The target is TcmP, the three-Cys-motif partner protein from Prevotella, though the sequence used here may cover only one domain.

Target sequence: MFYIMAKKDINKHEFSEGTKLKLDIFRQCFREWYPVFVHNPYISHIYVYDMFAGSGKDSVMNPGSPIILFQEARGNNKQYCKALLKENAVGVTFGFNEIVDQKRKVLESNLSDELISCKKQCKEGICPFDKSFYFKSEDFSSLINNRLLNNILANKKMLNLYYLINMVLNKSMTKFF

The site combines a helical face, running roughly from Leu21 to His39, with a neighbouring strand around Tyr47 and Tyr49. The binder is a 68-residue minibinder with an N-terminal strand, two helices and a C-terminal loop.

Starting binder: MFFIIEFDNNDEELRKFAKNFARILEELFDDDDDDDDEDTLEEAREMAEEFIKDIREYRRSHPWFYRR

The predicted pose of the binder on its target:
Amino acid sequence: MFYIMAKKDINKHEFSEGTKLKLDIFRQCFREWYPVFVHNPYISHIYVYDMFAGSGKDSVMNPGSPIILFQEARGNNKQYCKALLKENAVGVTFGFNEIVDQKRKVLESNLSDELISCKKQCKEGICPFDKSFYFKSEDFSSLINNRLLNNILANKKMLNLYYLINMVLNKSMTKFF
Amino acid sequence: MFFIIEFDNNDEELRKFAKNFARILEELFDDDDDDDDEDTLEEAREMAEEFIKDIREYRRSHPWFYRR
């Protein structure tokens, strides 16, 4: 199971092998994709937005997509943290949207716990993720419309938008150019 | 699950990787979130393996960016 759908999905029966495979494939693809951009000297910033973030963990504490993204953005032995602290390094921003305030607060707590635990063992002195997490509890349609408008206004010439993947709630939003 | 990925580069090969990643996520998490059969999951796994192979080949052909 991808980490768990927000509403009744937390209370689903035993998670299937198929669901665990989906989450593992997601993790593996991001793990390979991410360094292509982090180490590229011609990229200044990466934005990754999870629009239906949930609480970050399922009812049995398996990591959902927000925690997976953070774990992989650090890398094994925090190798990407070092890369992100170099001069002229790529900036990375993670945006997490969860319309249910209580779930968003749990998500913030889960990510904060991961960050605090990580810092206790960190030798770098500065954490590149201190200003990388962005949390919202807004209606998805409003968030996406404001995001697209701001991108158009900020990037008059080049707009790098990719397909939005809606797993549950909004099929029409998957057809951006 | 619903993701937006943005970056400030017009490199066609990097844009292709982001597009292919989005296609894999669409295949994994499309409207069949409660309809998993082994053939569908195997197809998604094959897409992911080819995607990873292409990315690794790209990194091998650009070693000065990714040697660390």
């Amino acid at each position: 199971m991808f980490y768990i759908m927000a509403k009744k999905d937390i209370n689903k029966h035993e998670f299937s092998e198929g669901t665990k495979l989906k989450l593992d494939i997601f993790r593996q693809c991001f793990r390979e994709w991410y360094p292509v951009f982090v180490h590229n000297p011609y990229i200044s910033h990466i934005y990754v937005y999870d629009m239906f973030a949930g609480s970050g963990k399922d009812s049995v504490m398996n990591p959902g997509s927000p925690i997976i993204l953070f774990q992989e953005a650090r890398g094994n032995n925090k190798q990407y943290c070092k890369a992100l602290l170099k001069e002229n390094a790529v900036g990375v921003t993670f945006g997490f949207n969860e319309i249910v305030d209580q779930k968003r607060k749990v998500l913030e707590s889960n990510l904060s716990d991961e960050l605090i635990s990580c810092k206790k063992q960190c030798k770098e002195g500065i954490c590149p993720f201190d200003k990388s997490f962005y949390f919202k509890s807004e209606d998805f349609s409003s968030l996406i419309n404001n995001r697209l408008l701001n991108n158009i206004l900020a990037n008059k010439k080049m707009l790098n938008l990719y397909y939005l993947i809606n797993m549950v709630l909004n099929k029409s939003m998957t057809k951006f150019f | 699950m619903f993701f937006i990925i943005e970056f400030d580069n017009n490199d066609e090969e990097l844009r292709k990787f982001a597009k292919n990643f989005a296609r894999i996520l669409e295949e994994l998490f499309d409207d069949d979130d409660d309809d998993d059969d082994e053939d569908t999951l195997e197809e998604a796994r094959e897409m992911a393996e080819e995607f990873i192979k292409d990315i690794r080949e790209y990194r091998r052909s650009h070693p000065w960016f990714y040697r660390r």

All structures and binding effects described here come from computation, not from experiment. Each variant is compared with its parent, the best design up to that point. Edited residues belong to the binder, and their contact partners to the target.

## Variant 1: positions 2, 14, 51 and 52

With Phe2 to Thr, Leu14 to Met, Phe51 to Gln and Ile52 to Val, predicted affinity decreases. Thr2 keeps the target's Met51 but loses Phe140 and Leu164. In the second helix, Gln51 only grazes Trp33, where Phe lay against both Cys29 and Trp33, and Val52 no longer reaches Gln28. Met14 adds Val36 to its Phe37 contact, but the overall loss of nonpolar packing may outweigh this.

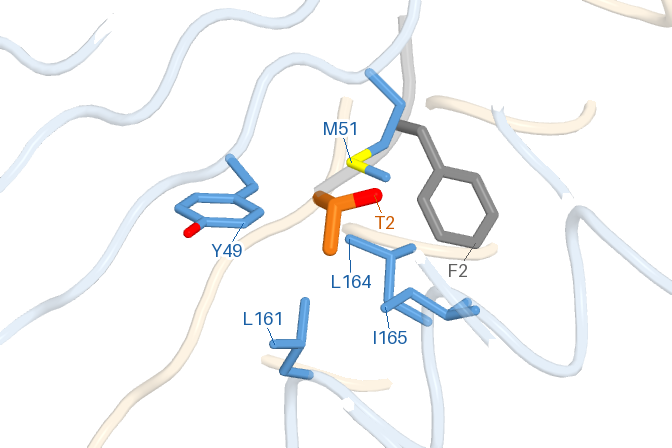
Phe2 to Thr near target Met51 and Leu164, with the old binder laid onto the new pose; close-ups show old side chains in gray, new ones in orange and target residues in blue. Throughout, dashed lines are the polar contacts of just the one model drawn; the description keeps to bonds found in a majority of the models.

## Variant 2: positions 26, 28, 45 and 65

The edits are Glu26 to Asp, Leu28 to Gln, Arg45 to Gln and Phe65 to Gln, and the modelled interaction gets weaker. Gln28 gives up Leu's packing on target Lys22 and Ile25 and its backbone hydrogen bond to Lys22. Gln65 leaves Pro41 and Tyr42. Gln45 settles against Ile25, and Asp26 makes little contact. Turning two hydrophobic contacts polar is a plausible cause, though the pose also shifts.

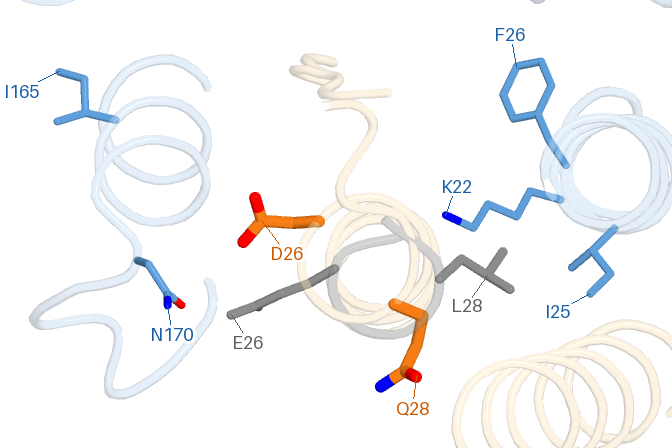
Leu28 to Gln and Glu26 to Asp, with target Lys22, Ile25 and Asn170.

## Variant 3: positions 18 and 21

Ala18 to Asn and Phe21 to Leu together improve predicted binding. Ala18 hardly reached the target's Trp33, whereas Asn packs against it and forms a hydrogen bond, a natural pairing for an amide and an indole. Leu21 keeps Trp33 but drops Cys29 and Phe30. The new bond may explain the gain, although the edits are not separated. Both are carried forward in the new parent.

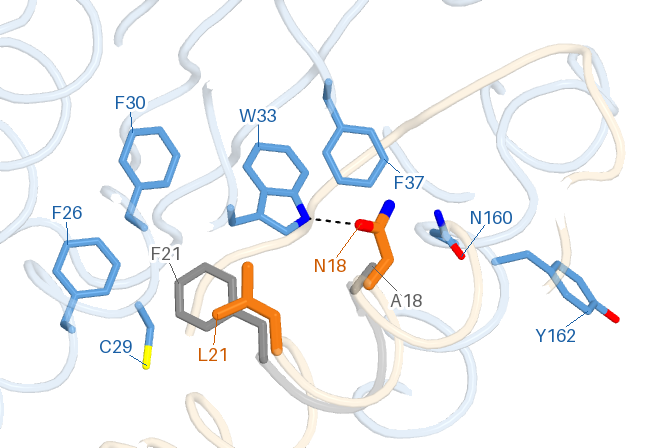
Phe21 to Leu and Ala18 to Asn, with target Cys29, Phe30 and Trp33.

## Variant 4: positions 5, 7, 19 and 56

After Ile5 to Val, Phe7 to Tyr, Lys19 to Pro and Arg56 to Gln, predicted affinity falls sharply. Neutral Gln56 cannot keep the salt bridge to target Glu32. Val5 touches Trp33 but loses the backbone hydrogen bond to Tyr47 and the packing on Leu161. Tyr7 and Pro19 keep their partners, though proline is likely to strain the first helix. Several causes are therefore possible.

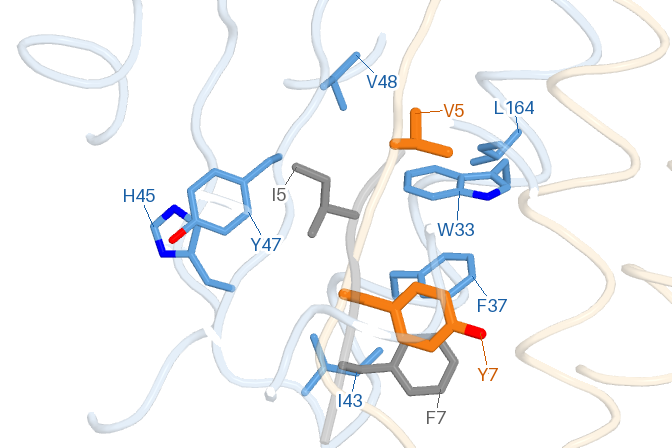
Ile5 to Val and Phe7 to Tyr, with target Trp33, Phe37, Ile43 and Tyr47.

## Variant 5: positions 6, 36, 51 and 68

Glu6 to Leu, Asp36 to Thr, Phe51 to Leu and Arg68 to Gln leave predicted binding essentially unchanged. Leu6 packs on target Tyr47 and pairs with its backbone, where Glu had only glancing contacts. Thr36 replaces a salt bridge to Lys22 with a hydrogen bond. Leu51 loses Cys29 and Trp33, and Gln68 loses His39. Gains and losses may cancel, and the parent stays.

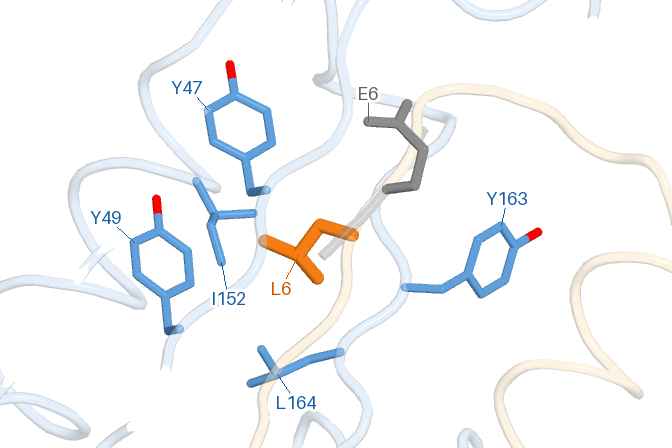
Glu6 to Leu near target Tyr47 and Tyr49, with the old binder overlaid on the new pose.

## Variant 6: positions 2, 29 and 58

This variant carries Phe2 to Tyr, Phe29 to Leu and Tyr58 to Leu, and its modelled interaction is much weaker. Leu29 leaves target Lys22 and Phe26, and Leu58 only brushes Val36. The pose shifts, with Tyr2 now against Ile144, Leu161 and Tyr162. Leucine is still hydrophobic, so the reach or flat shape of the lost rings may be what matters.

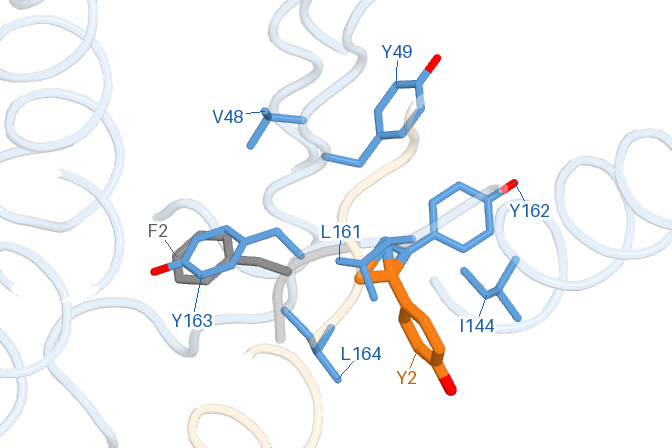
Phe2 to Tyr, with target Ile144, Leu161 and Tyr162.

## Variant 7: positions 2, 3, 6 and 28

With Phe2 to Tyr, Phe3 to Leu, Glu6 to Thr and Leu28 to Ala, predicted affinity holds about level. Tyr2 and Thr6 form backbone hydrogen bonds with target Met51 and Tyr47, and all three N-terminal edits add packing. Ala28 loses Leu's hold on Lys22 and Ile25, which may offset those gains. Since Tyr2 is tolerated here, the drop in variant 6 more likely involves positions 29 or 58.

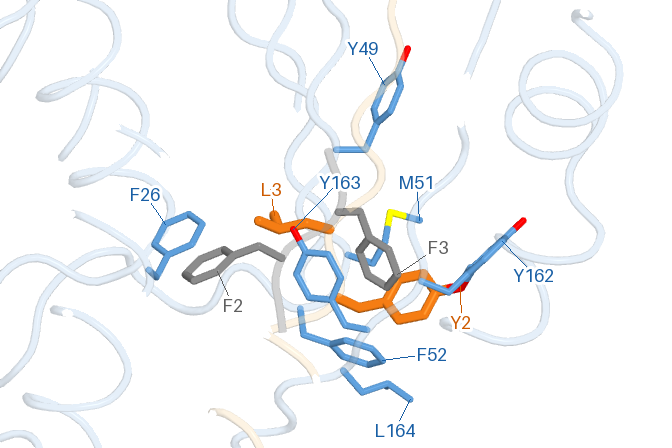
Phe2 to Tyr and Phe3 to Leu near target Phe26, Met51 and Tyr163, with the old binder overlaid on the new pose.

## Variant 8: positions 14, 18 and 29

Leu14 to Ala, Asn18 to Val and Phe29 to Ser greatly reduce predicted binding. Val18 packs on target Trp33 and Phe37, but its side chain cannot form Asn's hydrogen bond. Ser29 loses Lys22 and Phe26, while Ala14 still touches Phe37 with much less surface. Both the polar bond and the ring at position 29 are plausible contributors.

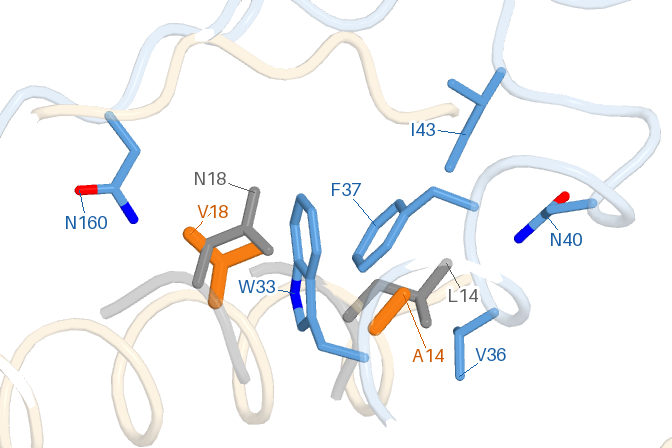
Asn18 to Val and Leu14 to Ala, with target Trp33 and Phe37.

## Variant 9: positions 3, 26 and 51

Phe3 to Tyr, Glu26 to Arg and Phe51 to Leu make no clear difference to predicted affinity. In a shifted pose, Tyr3 gains a backbone hydrogen bond to target Tyr49, Arg26 loses Met167, and Leu51 again leaves Cys29 and Trp33. Together with variant 5, this suggests that the binder's ring at position 51 can be spared, at least when the strand gains contacts.

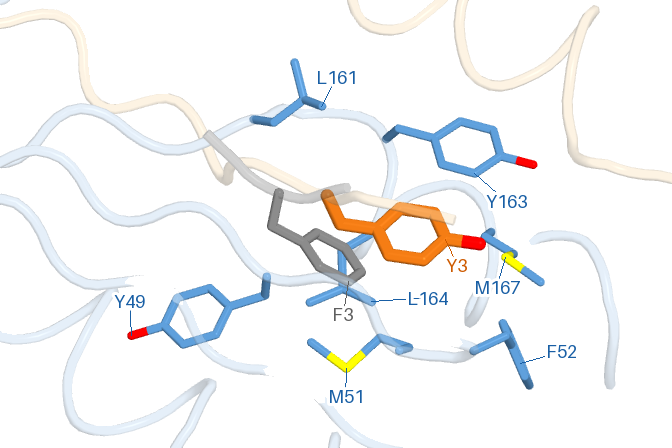
Phe3 to Tyr, with target Tyr49, Met51 and Leu164.

## Variant 10: positions 2 and 4

The pair Phe2 to Tyr and Ile4 to Val leaves the modelled interaction about as strong as before. Both old side chains touched the target only lightly. Tyr2 now rests on Met51 and Val168, and Val4 on Tyr49 and Leu161. Extra packing around the N-terminus evidently does not guarantee a predicted gain.

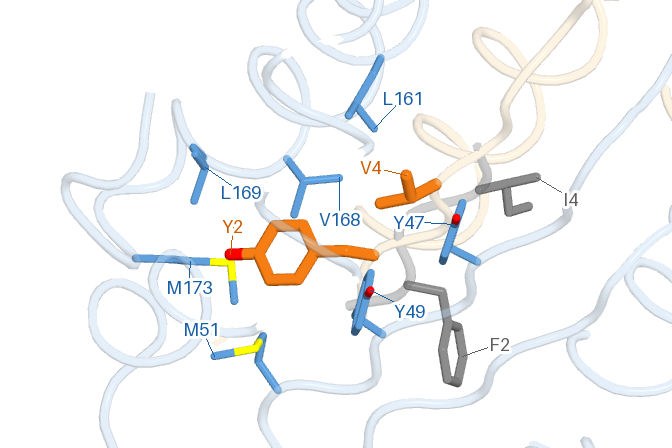
Phe2 to Tyr and Ile4 to Val, with target Tyr49, Met51, Leu161 and Val168.

## Variant 11: positions 41, 56 and 66

With Leu41 to Met, Arg56 to Asp and Tyr66 to Glu, predicted affinity decreases steeply. Asp56 loses the salt bridge and puts a negative charge where a positive one met target Glu32. Glu66 loses Tyr's packing on Val36 and His39, along with its hydrogen bond to the Val36 backbone. Met41 keeps Lys22 and adds Leu21, so the two acidic replacements are the likelier causes.

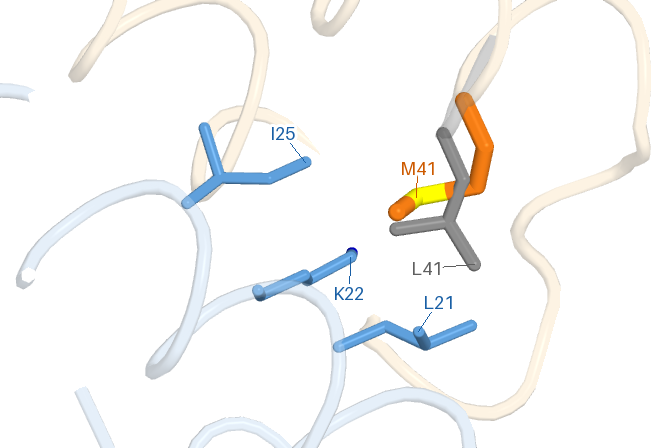
Leu41 to Met, with target Leu21, Lys22 and Ile25.

## Variant 12: positions 26, 32 and 55

Glu26 to Asp, Asp32 to Tyr and Ile55 to Glu make the modelled interaction far weaker. The binder can no longer be placed reliably, so its new contacts are unknown. In the parent, Glu26 touches target Met167, Asp32 has no steady partner, and Ile55 nestles among Glu32, Trp33 and Val36. Burying a carboxylate there, beside another acid, is the most likely problem.

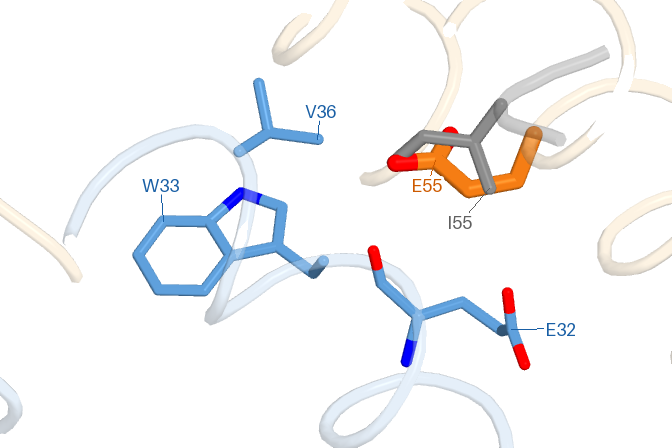
Ile55 to Glu, with target Glu32, Trp33 and Val36.

## Variant 13: positions 15 and 68

After Arg15 to Ile and Arg68 to Gln, predicted binding is effectively unchanged. Position 15 loses only faint contacts with target Leu159 and Asn160, while position 68 loses its hydrogen bond and packing with His39. Neither arginine appears to contribute much, in keeping with the tolerance of Gln68 in variant 5.

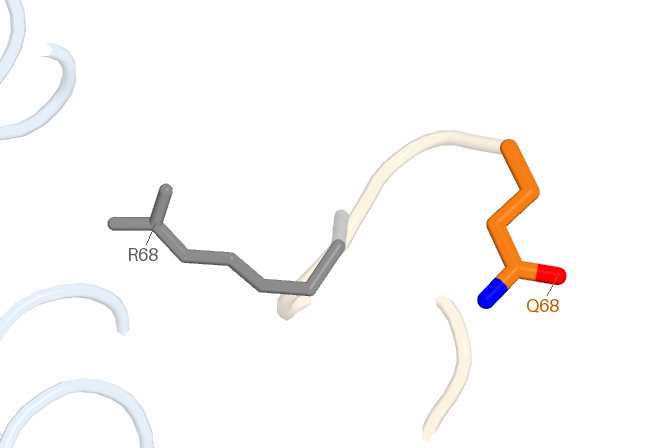
Arg68 to Gln, with the old binder overlaid on the new pose and no target residue near enough to draw.

## Variant 14: positions 6, 29 and 45

Combining Glu6 to Ile, Phe29 to Pro and Arg45 to Val lowers predicted affinity. Ile6 pairs with the backbone of target Tyr47 and packs on Tyr47, Tyr49, Met158 and Leu161. Pro29 makes a backbone hydrogen bond to Lys22 but loses the ring's packing on Lys22 and Phe26, and Val45 barely reaches Ile25. The binder's Leu28 and Leu41 also loosen from Lys22. Disruption at this end seems to outweigh the strand's gains.

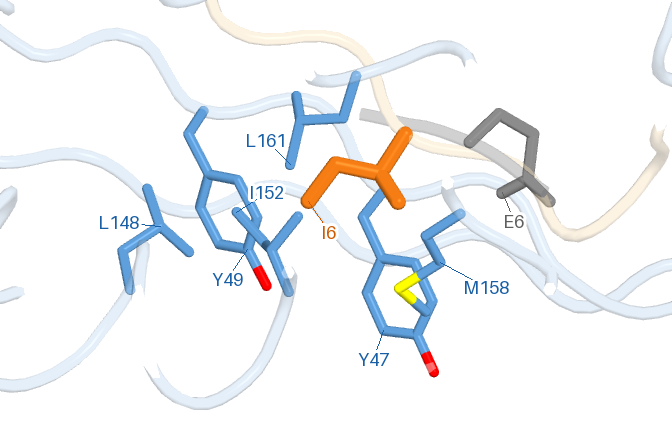
Glu6 to Ile near target Tyr47, Tyr49, Met158 and Leu161, with the old binder overlaid on the new pose.

## Variant 15: positions 19, 55 and 65

With Lys19 to Gln, Ile55 to Leu and Phe65 to Ile, predicted affinity rises. The contacts do not explain why: Gln19 loses target Tyr163, Ile65 keeps Pro41 but loses Tyr42, and Leu55 has the same partners as Ile. Leucine suits a helix better and might fit more comfortably, but that is conjecture. All three edits pass into the new parent.

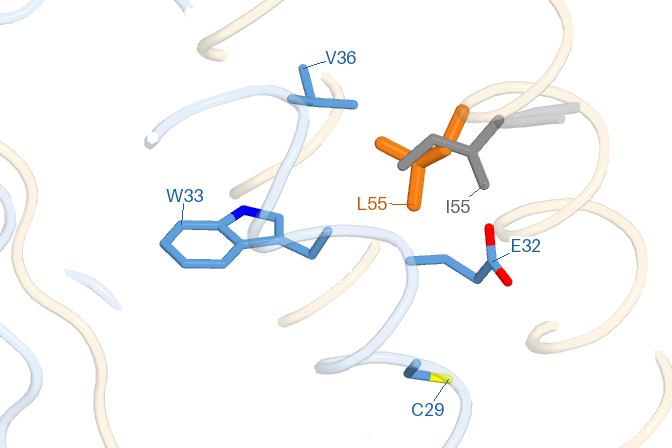
Ile55 to Leu, with target Glu32, Trp33 and Val36.

## Variant 16: positions 8, 14, 36 and 59

Asp8 to Glu, Leu14 to Arg, Asp36 to Asn and Arg59 to Ala bring a large fall in predicted affinity. Glu8 gains a hydrogen bond to target Ser44 and packs on His45, but Asn36 loses the Lys22 salt bridge and Ala59 leaves Val36. Arg14 places a charged side chain against Phe37. The pose shifts, and the binder's Tyr66 loses its hydrogen bond to Val36. Weakened contact around Val36 and Phe37 may be responsible.

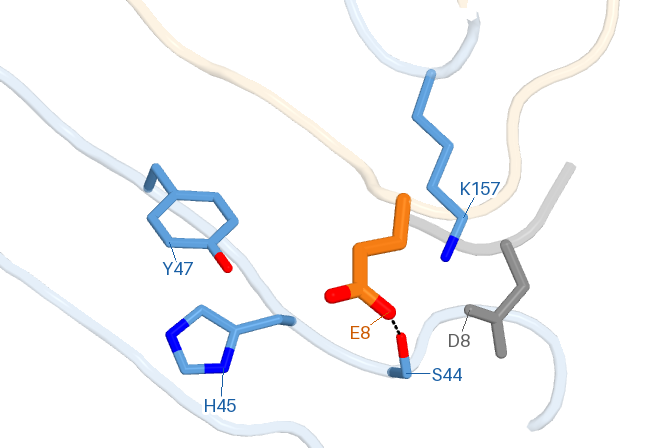
Asp8 to Glu near target Ser44 and His45, with the old binder overlaid on the new pose.

## Variant 17: positions 5 and 7

Under Ile5 to Phe and Phe7 to Val, predicted binding stays about the same. Phe5 extends beyond target Trp33 to Phe30 and Val48, and Val7 keeps Ile43 while adding Phe37 and Ile46. Moving the ring along the strand appears tolerated, though a benefit at one position could hide a cost at the other. The edits are not kept.

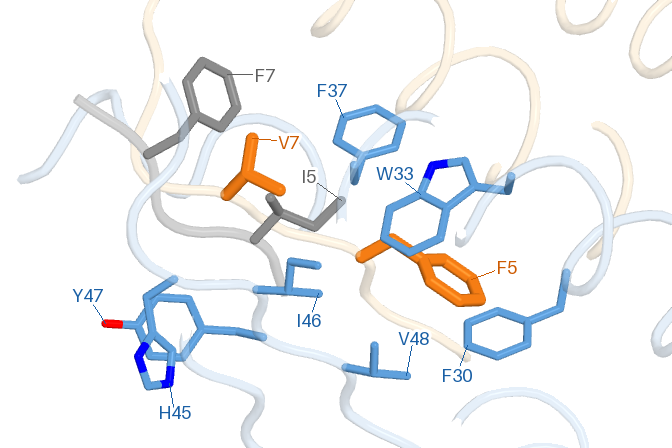
Ile5 to Phe and Phe7 to Val near target Phe30, Trp33, Phe37 and Val48, with the old binder overlaid on the new pose.

## Variant 18: positions 1, 2, 5 and 37

The edits are Met1 to Ser, Phe2 to Gly, Ile5 to Phe and Asp37 to Glu, and the modelled interaction gets stronger. Ser1 loses target Ser65. Gly2 trades packing on Met51, Phe52 and Met167 for a backbone hydrogen bond with Met51. Phe5 again reaches Phe30, Trp33 and Val48, now with the binder's Phe7 retained. Glu37 forms a salt bridge to Lys22, where the shorter Asp had no steady contact. Any of these could contribute, and all four edits are kept.

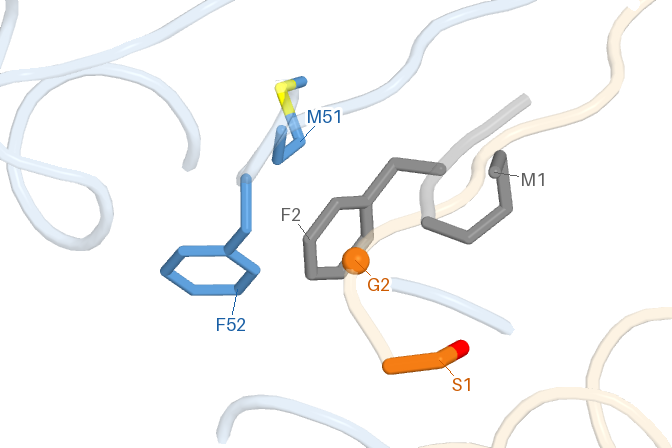
Phe2 to Gly and Met1 to Ser near target Met51 and Phe52, with the old binder overlaid on the new pose.

## What the predictions favor

Variant 18, which also carries the edits of variants 3 and 15, is the best design overall. Its interface is modelled with confidence, and its predicted binding is far better than that of the starting binder.

Final binder: SGFIFEFDNNDEELRKFNQNLARILEELFDDDDDDDEEDTLEEAREMAEEFIKDLREYRRSHPWIYRR

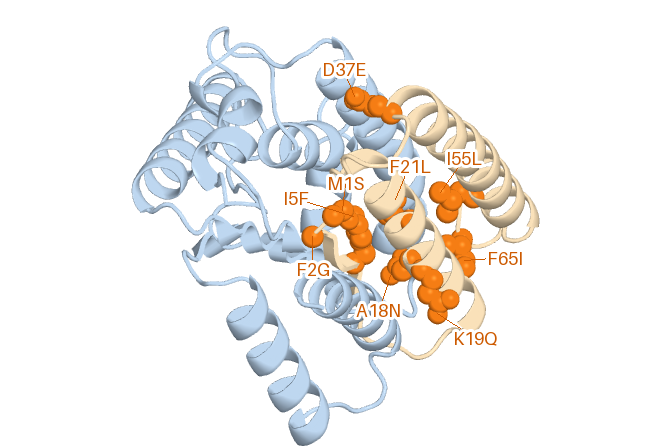
The final complex, with the target in pale blue, the binder in pale orange and side chains that differ from the start as orange spheres.

Most edits came in groups, so preferences at single positions are inferences. The predictions favor a binder strand that pairs with the target's backbone, from binder positions 2, 4, 6 and 8 to target Met51, Tyr49, Tyr47 and His45. Several side chains are tolerated along it, and position 2 needs no bulk.

The target's Trp33 and its neighbours call for hydrophobic cover, supplied by the binder's Phe5, Leu21 and Leu55, with a hydrogen bond from Asn18. Binder Leu14 covers target Phe37, and every variant replacing it has lower predicted affinity. The same holds for Phe29, whose ring lies against target Lys22 and Phe26. Around target Val36, the predictions favor keeping the binder's Tyr58, Arg59 and Tyr66.

Charges are best matched, with binder Arg56 and Arg59 facing target Glu32, and an acid such as Glu37 reaching target Lys22. Binder positions 15 and 68 look forgiving. The changes to avoid are acids at binder positions 55, 56 and 66, loss of the ring at 29, loss of the hydrogen bond at 18 and, probably, proline within the first helix.